Side-chain substitutions at the interface of a nanobody and a HicB-like antitoxin

The surface covered by the binder consisted of a helical face, where hydrophobic residues lay among mostly acidic ones, together with neighbouring strand and loop residues. It belonged to a bacterial protein containing a HicB-like antitoxin domain, and the binder was a nanobody of 125 residues.

Target sequence: MGDSVIADLVTNHRLKYSRLLVEIFMKAELTAIIERATEGGYWAICPEISGANGQGETIEEAKENLELAIQLIIEDRMADIRRGITEDAIEETILIP

Starting nanobody: QVQLVESGGGSVQAGGSLRLSCAASGRTSSLPVTAWFRQAPGKERENVAVILLGGGFTYYAESVKGRFTISRDNAKNTVYLQMNSLKPEDTAVYYCAARNPSGGSLLRESGYAYWGQGTQVTVSS

Computed backbone of the complex, before any changes:
């Protein structure tokens, strides 16, 4: 029994037949550089995502806040792009080895 | 359990300003993500602004950029929406919302689990 998501095949012109054929394990890894802040606590940045940062009293909090910042940056970019594309545009997923 | 209460709505003439408040209460009132949404009559609820607790990152819908400012007072567990240069098309019920603990989209209604009852903003020409 494969891990198929048949319902996704009808929602939006993405890989609709391909999702039935492919279940893969993928990892998307980004870098967090974490330093102790001068005023106390921790400061995290992601060199792959310009402008992303997070702060927290613990390393874990700083990382979690960095993750939220990255998500917001990406969602903001996607919202801006989607305002500018045509209705017949094709959105595909790629994997970065 | 988190409860959100909006206040500060009302009626103003076009060009005016209002400041909305969203007070959070409950066990621990710190919320990592808080957003404002609005719903005009006959329309779907739409995102207006988002603020992240850590780092202070914000997002604004294109229709409100430069006019609205979202901000936070952590000591009061309160998020604000300063609305300047108001237009009749800003007329709507405004809701504050806090993110699903399990995650989800930061810009879509489906990513939010806790909602206030809403406060009406009416802008007349």
């Amino acid at each position: 029994m494969g891990d198929s998501v048949i319902a996704d095949l009808v929602t939006n012109h993405r890989l609709k037949y391909s999702r039935l054929l492919v279940e893969i394990f993928m990892k998307a890894e980004l870098t967090a550089i974490i330093e102790r802040a001068t005023e106390g606590g921790y400061w995290a940045i992601c060199p792959e995502i310009s402008g992303a940062n997070g702060q927290g009293e613990t390393i874990e909090e700083a990382k979690e806040n960095l993750e939220l910042a990255i998500q917001l940056i990406i969602e903001d970019r996607m919202a801006d792009i989607r305002r500018g594309i045509t209705e017949d545009a094709i959105e595909e997923t790629i994997l970065i080895p | 359990q988190v409860q959100l209460v909006e206040s500060g709505g009302g009626s103003v003439q076009a060009g005016g300003s209002l400041r909305l408040s969203c007070a959070a209460s409950g066990r621990t009132s710190s919320l990592p993500v808080t957003a404002w949404f609005r719903q005009a009559p006959g329309k779907e609820r739409e995102n207006v602004a988002v603020i992240l607790l850590g780092g202070g990152f914000t997002y604004y819908a294109e229709s409100v950029k430069g006019r609205f400012t979202i901000s936070r007072d952590n000591a009061k567990n309160t998020v604000y929406l300063q609305m300047n240069s108001l237009k009749p098309e800003d007329t709507a019920v405004y809701y504050c919302a806090a993110r699903n603990p399990s995650g989800g989209s930061l810009l879509r209604e489906s990513g939010y689990a806790y909602w206030g009852q809403g406060t009406q903003v009416t802008v007349s020409s």

All structures and binding verdicts were predictions from modelled interfaces rather than measurements. Residues were numbered sequentially along each chain, without an antibody scheme. Every substitution was made in the nanobody, and each mutant was built from and compared with the best design so far, the current lead.

The first mutant carried F57->N in CDR2, where phenylalanine had rested against target G51, A52, N53, A69 and I73. The predicted verdict was an improved binder, which became the current lead. Asparagine kept the A69 contact and hydrogen-bonded to the backbone of G51 and N53, while binder V50 gained contact with target L72. The available backbone groups probably suited a polar partner better than a ring.

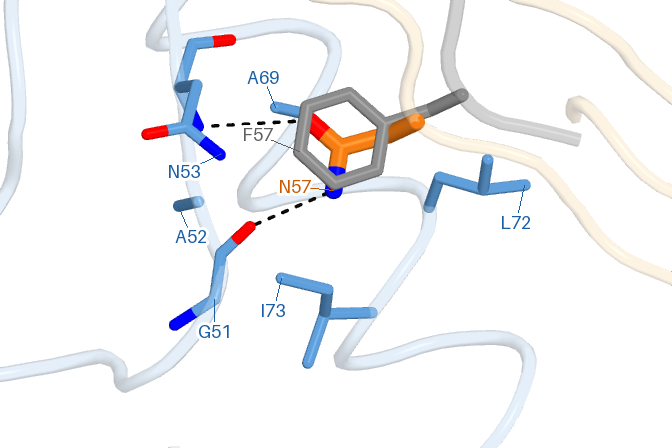
F57->N near target G51, A52, N53 and A69, with the old side chain gray, the new one orange and target residues blue. In every panel, a dashed line is a polar contact in that particular model; the text goes by what most predictions agree on, which may be fewer bonds.

Next, P32->K in CDR1 was paired with P101->Q in CDR3. P32 had only grazed target N65 and L68, and P101 had no lasting contact. The pair was computed to be beneficial and was carried forward. K32 formed a salt bridge with target E61, Q101 lay against target E64 and hydrogen-bonded to its backbone, and both touched L68. Longer polar side chains plausibly suited this acidic stretch, although neither could be credited alone.

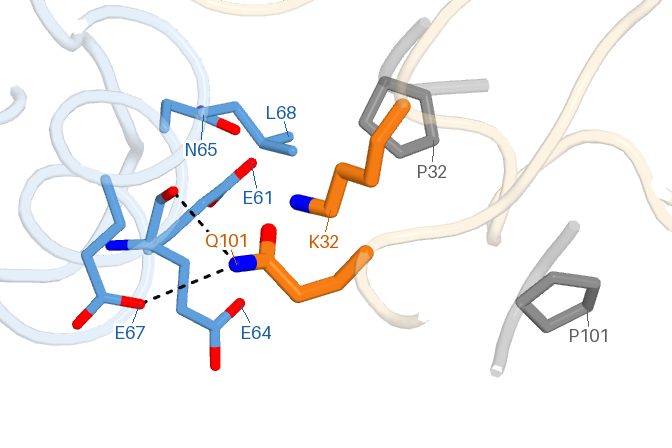
P32->K and P101->Q beside target E61, E64, N65 and L68.

L52->Q replaced a CDR2 leucine seated on target L68, A69 and L72. Predicted affinity fell far below that of the current lead. No reliable pose emerged, perhaps because an amide was poorly suited to this hydrophobic patch.

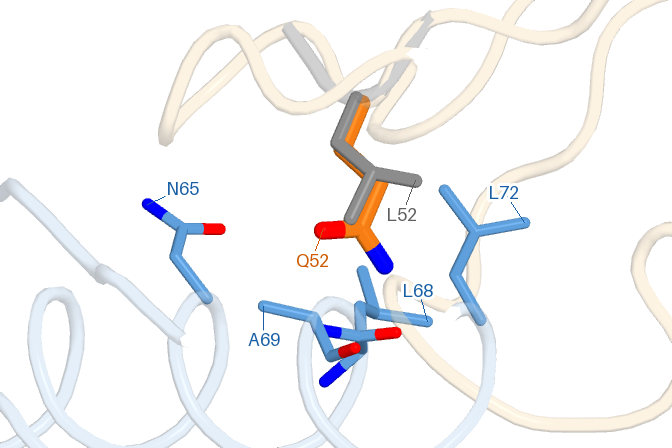
L52->Q overlaid on the earlier pose, with target L68, A69 and L72.

S105->T added a methyl group to a CDR3 serine that hydrogen-bonded to target E75. The conclusion was that modelled binding deteriorated. Threonine kept the bond, but V33 in CDR1 lost contact with target L68, suggesting that the added bulk shifted the fit.

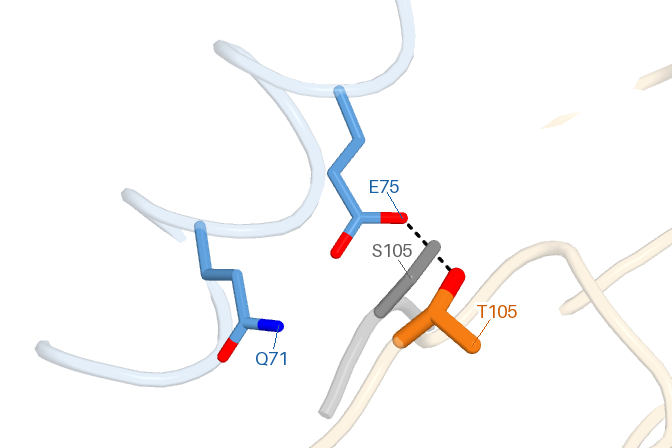
S105->T beside target Q71 and E75.

S105->R placed a long, positive side chain at the same contact with target E75. The prediction was a severely impaired binder. The complex could not be modelled with confidence, and size may have outweighed any attraction to the glutamate.

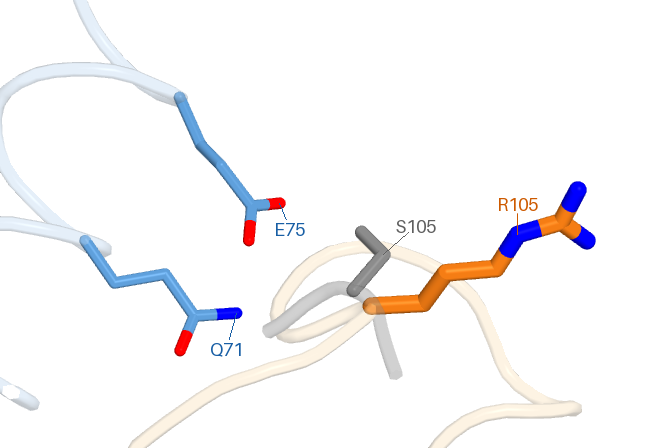
S105->R overlaid on the earlier pose, with target Q71 and E75.

S105->N offered target E75 an amide in place of the serine hydroxyl. This mutant was computed to be strongly detrimental. It had no dependable pose, which suggested that hydrogen-bonding ability was insufficient without the compact geometry of serine.

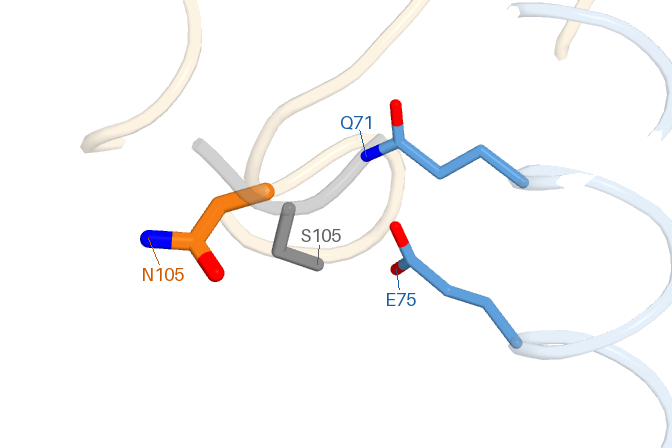
S105->N overlaid on the earlier pose, with target Q71 and E75.

L106->K altered a CDR3 leucine that lay against target Q71 and L72 and made a backbone hydrogen bond to E75. Expected affinity decreased sharply relative to the current lead. No convincing placement was found, possibly reflecting the cost of burying a charge against L72.

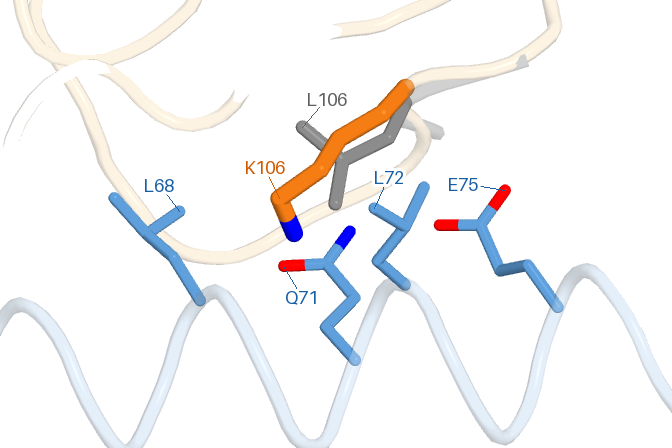
L106->K overlaid on the earlier pose, with target Q71, L72 and E75.

S105->D exchanged the hydroxyl bonded to target E75 for a carboxylate. In short, predicted binding deteriorated greatly. The hydrogen bond disappeared and the aspartate sat close to E75, where the two negative charges probably repelled each other.

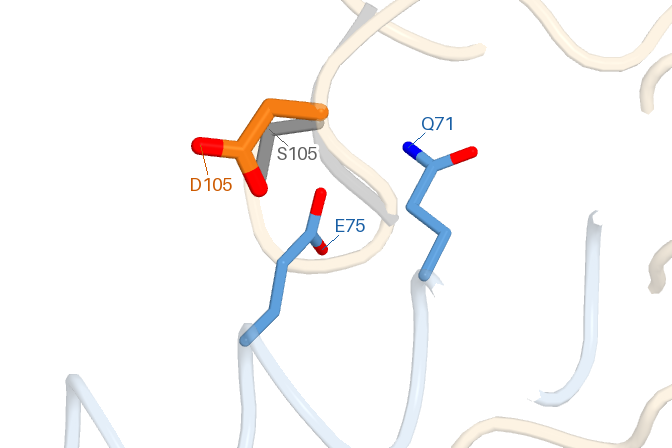
S105->D beside target Q71 and E75.

V50->G and G55->S were combined in CDR2, where V50 had contacted target L72 and G55 had only brushed target N53 and Q55. The computed verdict was a much poorer binder, and its pose was uncertain. Either lost valine packing or lost glycine flexibility could have been responsible.

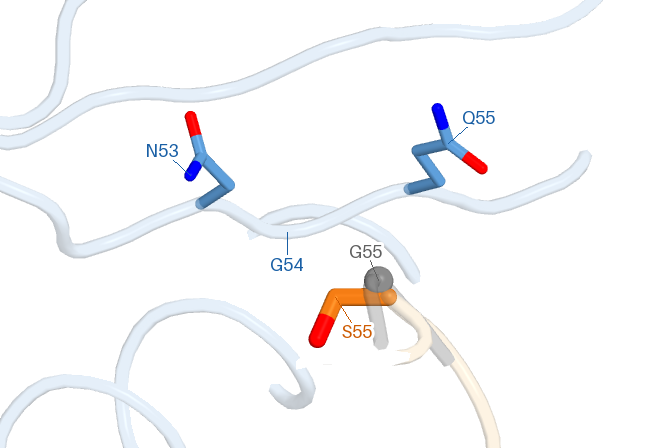
G55->S overlaid on the earlier pose, with target N53, G54 and Q55.

G56->L added a side chain at a CDR2 position with no persistent target contact. It was predicted to be beneficial, and the mutant became the current lead. Leucine settled against target W43 and N53 and made a backbone hydrogen bond to N53. Binder G54 also gained a backbone-to-backbone hydrogen bond with target Q55, and binder N57 a further bond to N53. Hydrophobic contact with the tryptophan probably steadied CDR2 along the target strand.

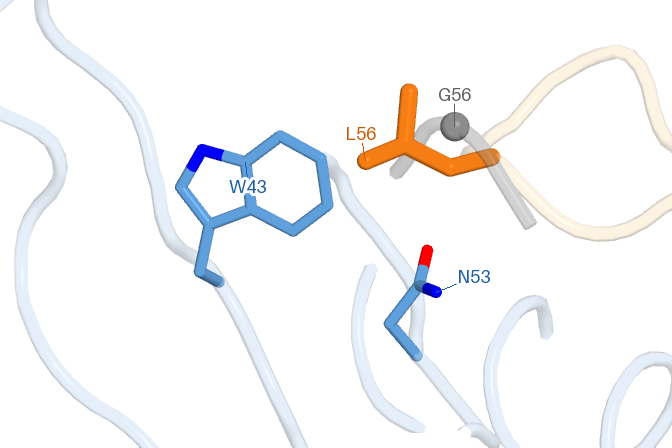
G56->L beside target W43 and N53.

S105->G and L106->Q together changed two CDR3 residues that hydrogen-bonded to target E75, the leucine also covering Q71 and L72. Modelled affinity dropped steeply relative to the current lead. No trustworthy pose was obtained, and removal of the hydroxyl, replacement of the hydrophobic side chain, or both might have explained the drop.

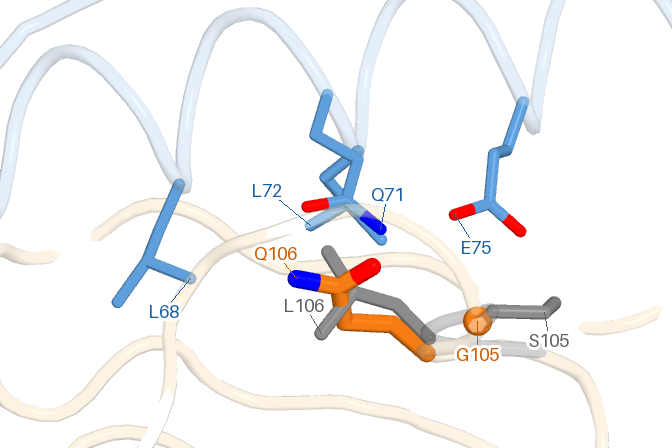
S105->G and L106->Q overlaid on the earlier pose, with target Q71, L72 and E75.

V50->D in CDR2 was accompanied by R99->S in CDR3. V50 had rested on target L72, while R99, originally hydrogen-bonded to target Q71, by now only skimmed L68 and Q71. The upshot was that predicted binding worsened greatly. The nanobody adopted a different pose in which neither new residue held a contact. A charge beside L72 was a plausible cause, but its effect was not isolated.

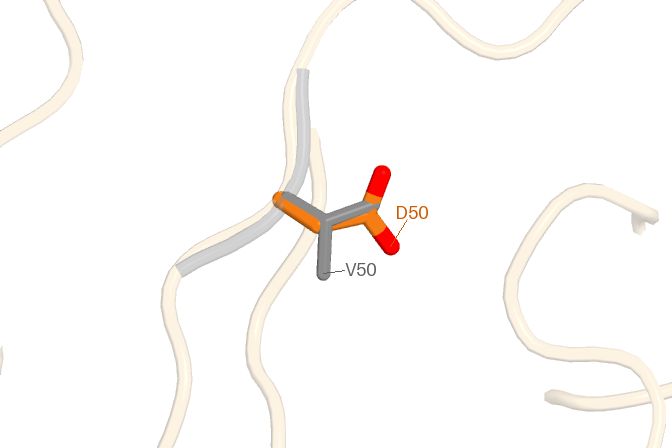
V50->D with the old binder overlaid on the new pose and no target residue near enough to draw.

L107->R changed a CDR3 leucine that lay against target E75 and made a backbone hydrogen bond to it. The modelled verdict was a heavily impaired binder. Arginine kept both interactions, yet binder K32 lost a hydrogen bond it had acquired to target N65, and binder Q101 lost its contacts with target E64. The local contacts did not explain the result, although the distant losses suggested a shifted fit.

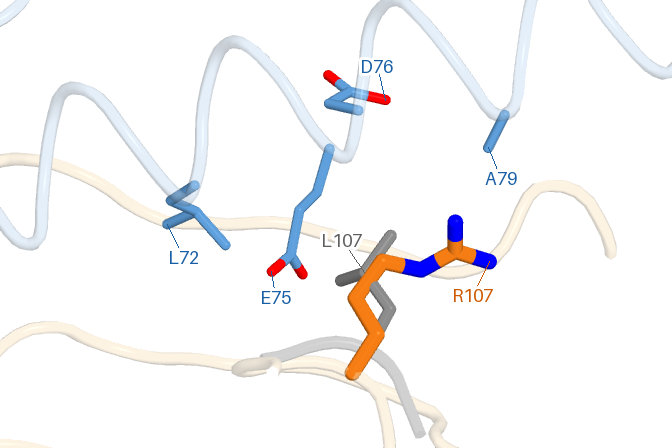
L107->R beside target L72, E75, D76 and A79.

L106->G removed the CDR3 side chain covering target Q71 and L72. The substitution was computed to be highly detrimental. The backbone bond to target E75 survived, but the packing vanished. Binder K32 also lost its bond to target N65, binder L56 no longer packed against target N53, and framework K65 moved away from the like-charged target R83. Together with the lysine mutant, this implied that the leucine served as a hydrophobic anchor.

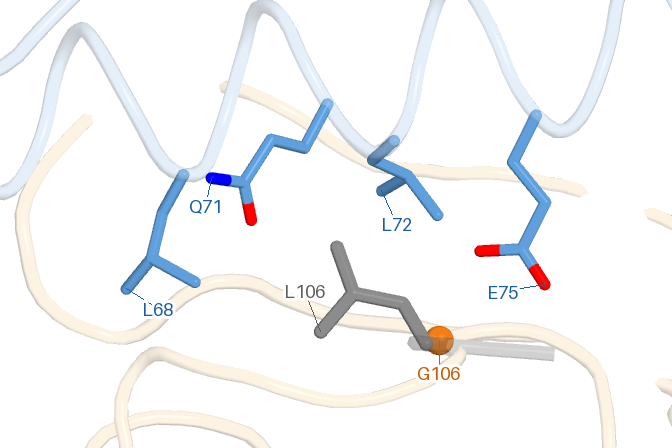
L106->G beside target L68, Q71, L72 and E75.

L56->D and N57->Y were introduced together in CDR2. L56 had covered target W43 and N53, while N57 had hydrogen-bonded to G51 and N53 and touched A69. Predicted affinity was far lower than for the current lead, and the pose remained unresolved. A charge beside the tryptophan, a bulky ring among the hydrogen bonds, or both may have been at fault.

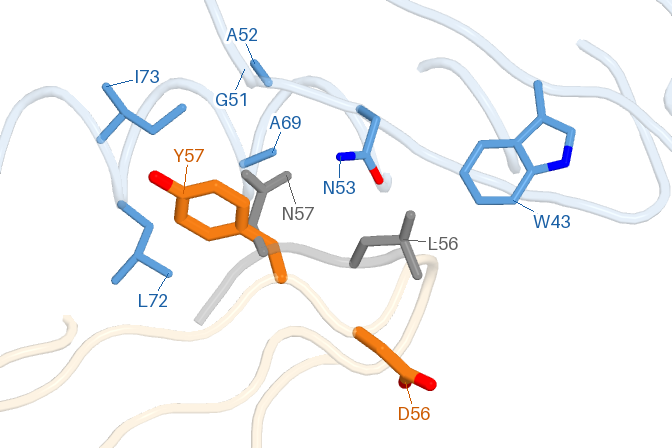
L56->D and N57->Y overlaid on the earlier pose, with target W43, G51, N53 and A69.

N57->H and Q101->H replaced the CDR2 amide bonded to target G51 and N53 and the CDR3 amide bonded to the backbone of target E64. The finding was that computed binding deteriorated severely. No pose could be assigned with confidence. The rigid rings may have failed to reproduce the amide hydrogen bonds at one or both positions.

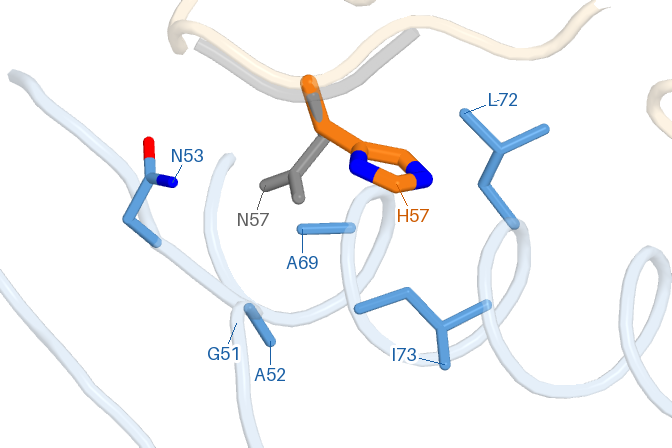
N57->H overlaid on the earlier pose, with target G51, A52, N53 and A69.

The best design overall therefore combined P32->K, G56->L, F57->N and P101->Q. Its interface was modelled with confidence, and it was predicted to bind far better than the starting nanobody.

Final sequence: QVQLVESGGGSVQAGGSLRLSCAASGRTSSLKVTAWFRQAPGKERENVAVILLGGLNTYYAESVKGRFTISRDNAKNTVYLQMNSLKPEDTAVYYCAARNQSGGSLLRESGYAYWGQGTQVTVSS

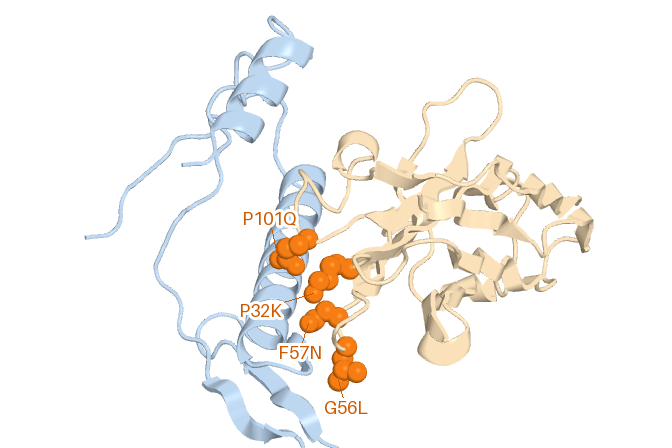
The final complex, with the target pale blue, the binder pale orange and the side chains that differ from the start as orange spheres.

Taken together, the predictions favored a hydrophobic centre with closely fitted polar contacts around it. Binder V33, V50, L52, Y59 and L106 covered the helical patch of target L68, A69 and L72, and single substitutions supported leucine at both 52 and 106. Beside target E75, the models preferred a small serine at binder position 105 over every replacement tried, and leucine over arginine at 107. Along the target strand and loop, they favored a hydrophobic residue at binder position 56 against W43 and an amide at 57 bonding to G51 and N53. Binder K32 and Q101 were favored as a pair on the acidic stretch, where the lysine's salt bridge was with target E64 in the final model.

The changes to avoid, by these predictions, were polar or charged residues in the hydrophobic centre, removal of its side chains, and extra bulk or negative charge at position 105. Positive charge was no general remedy on this acidic target, since arginine at either position tried beside E75 greatly weakened predicted binding.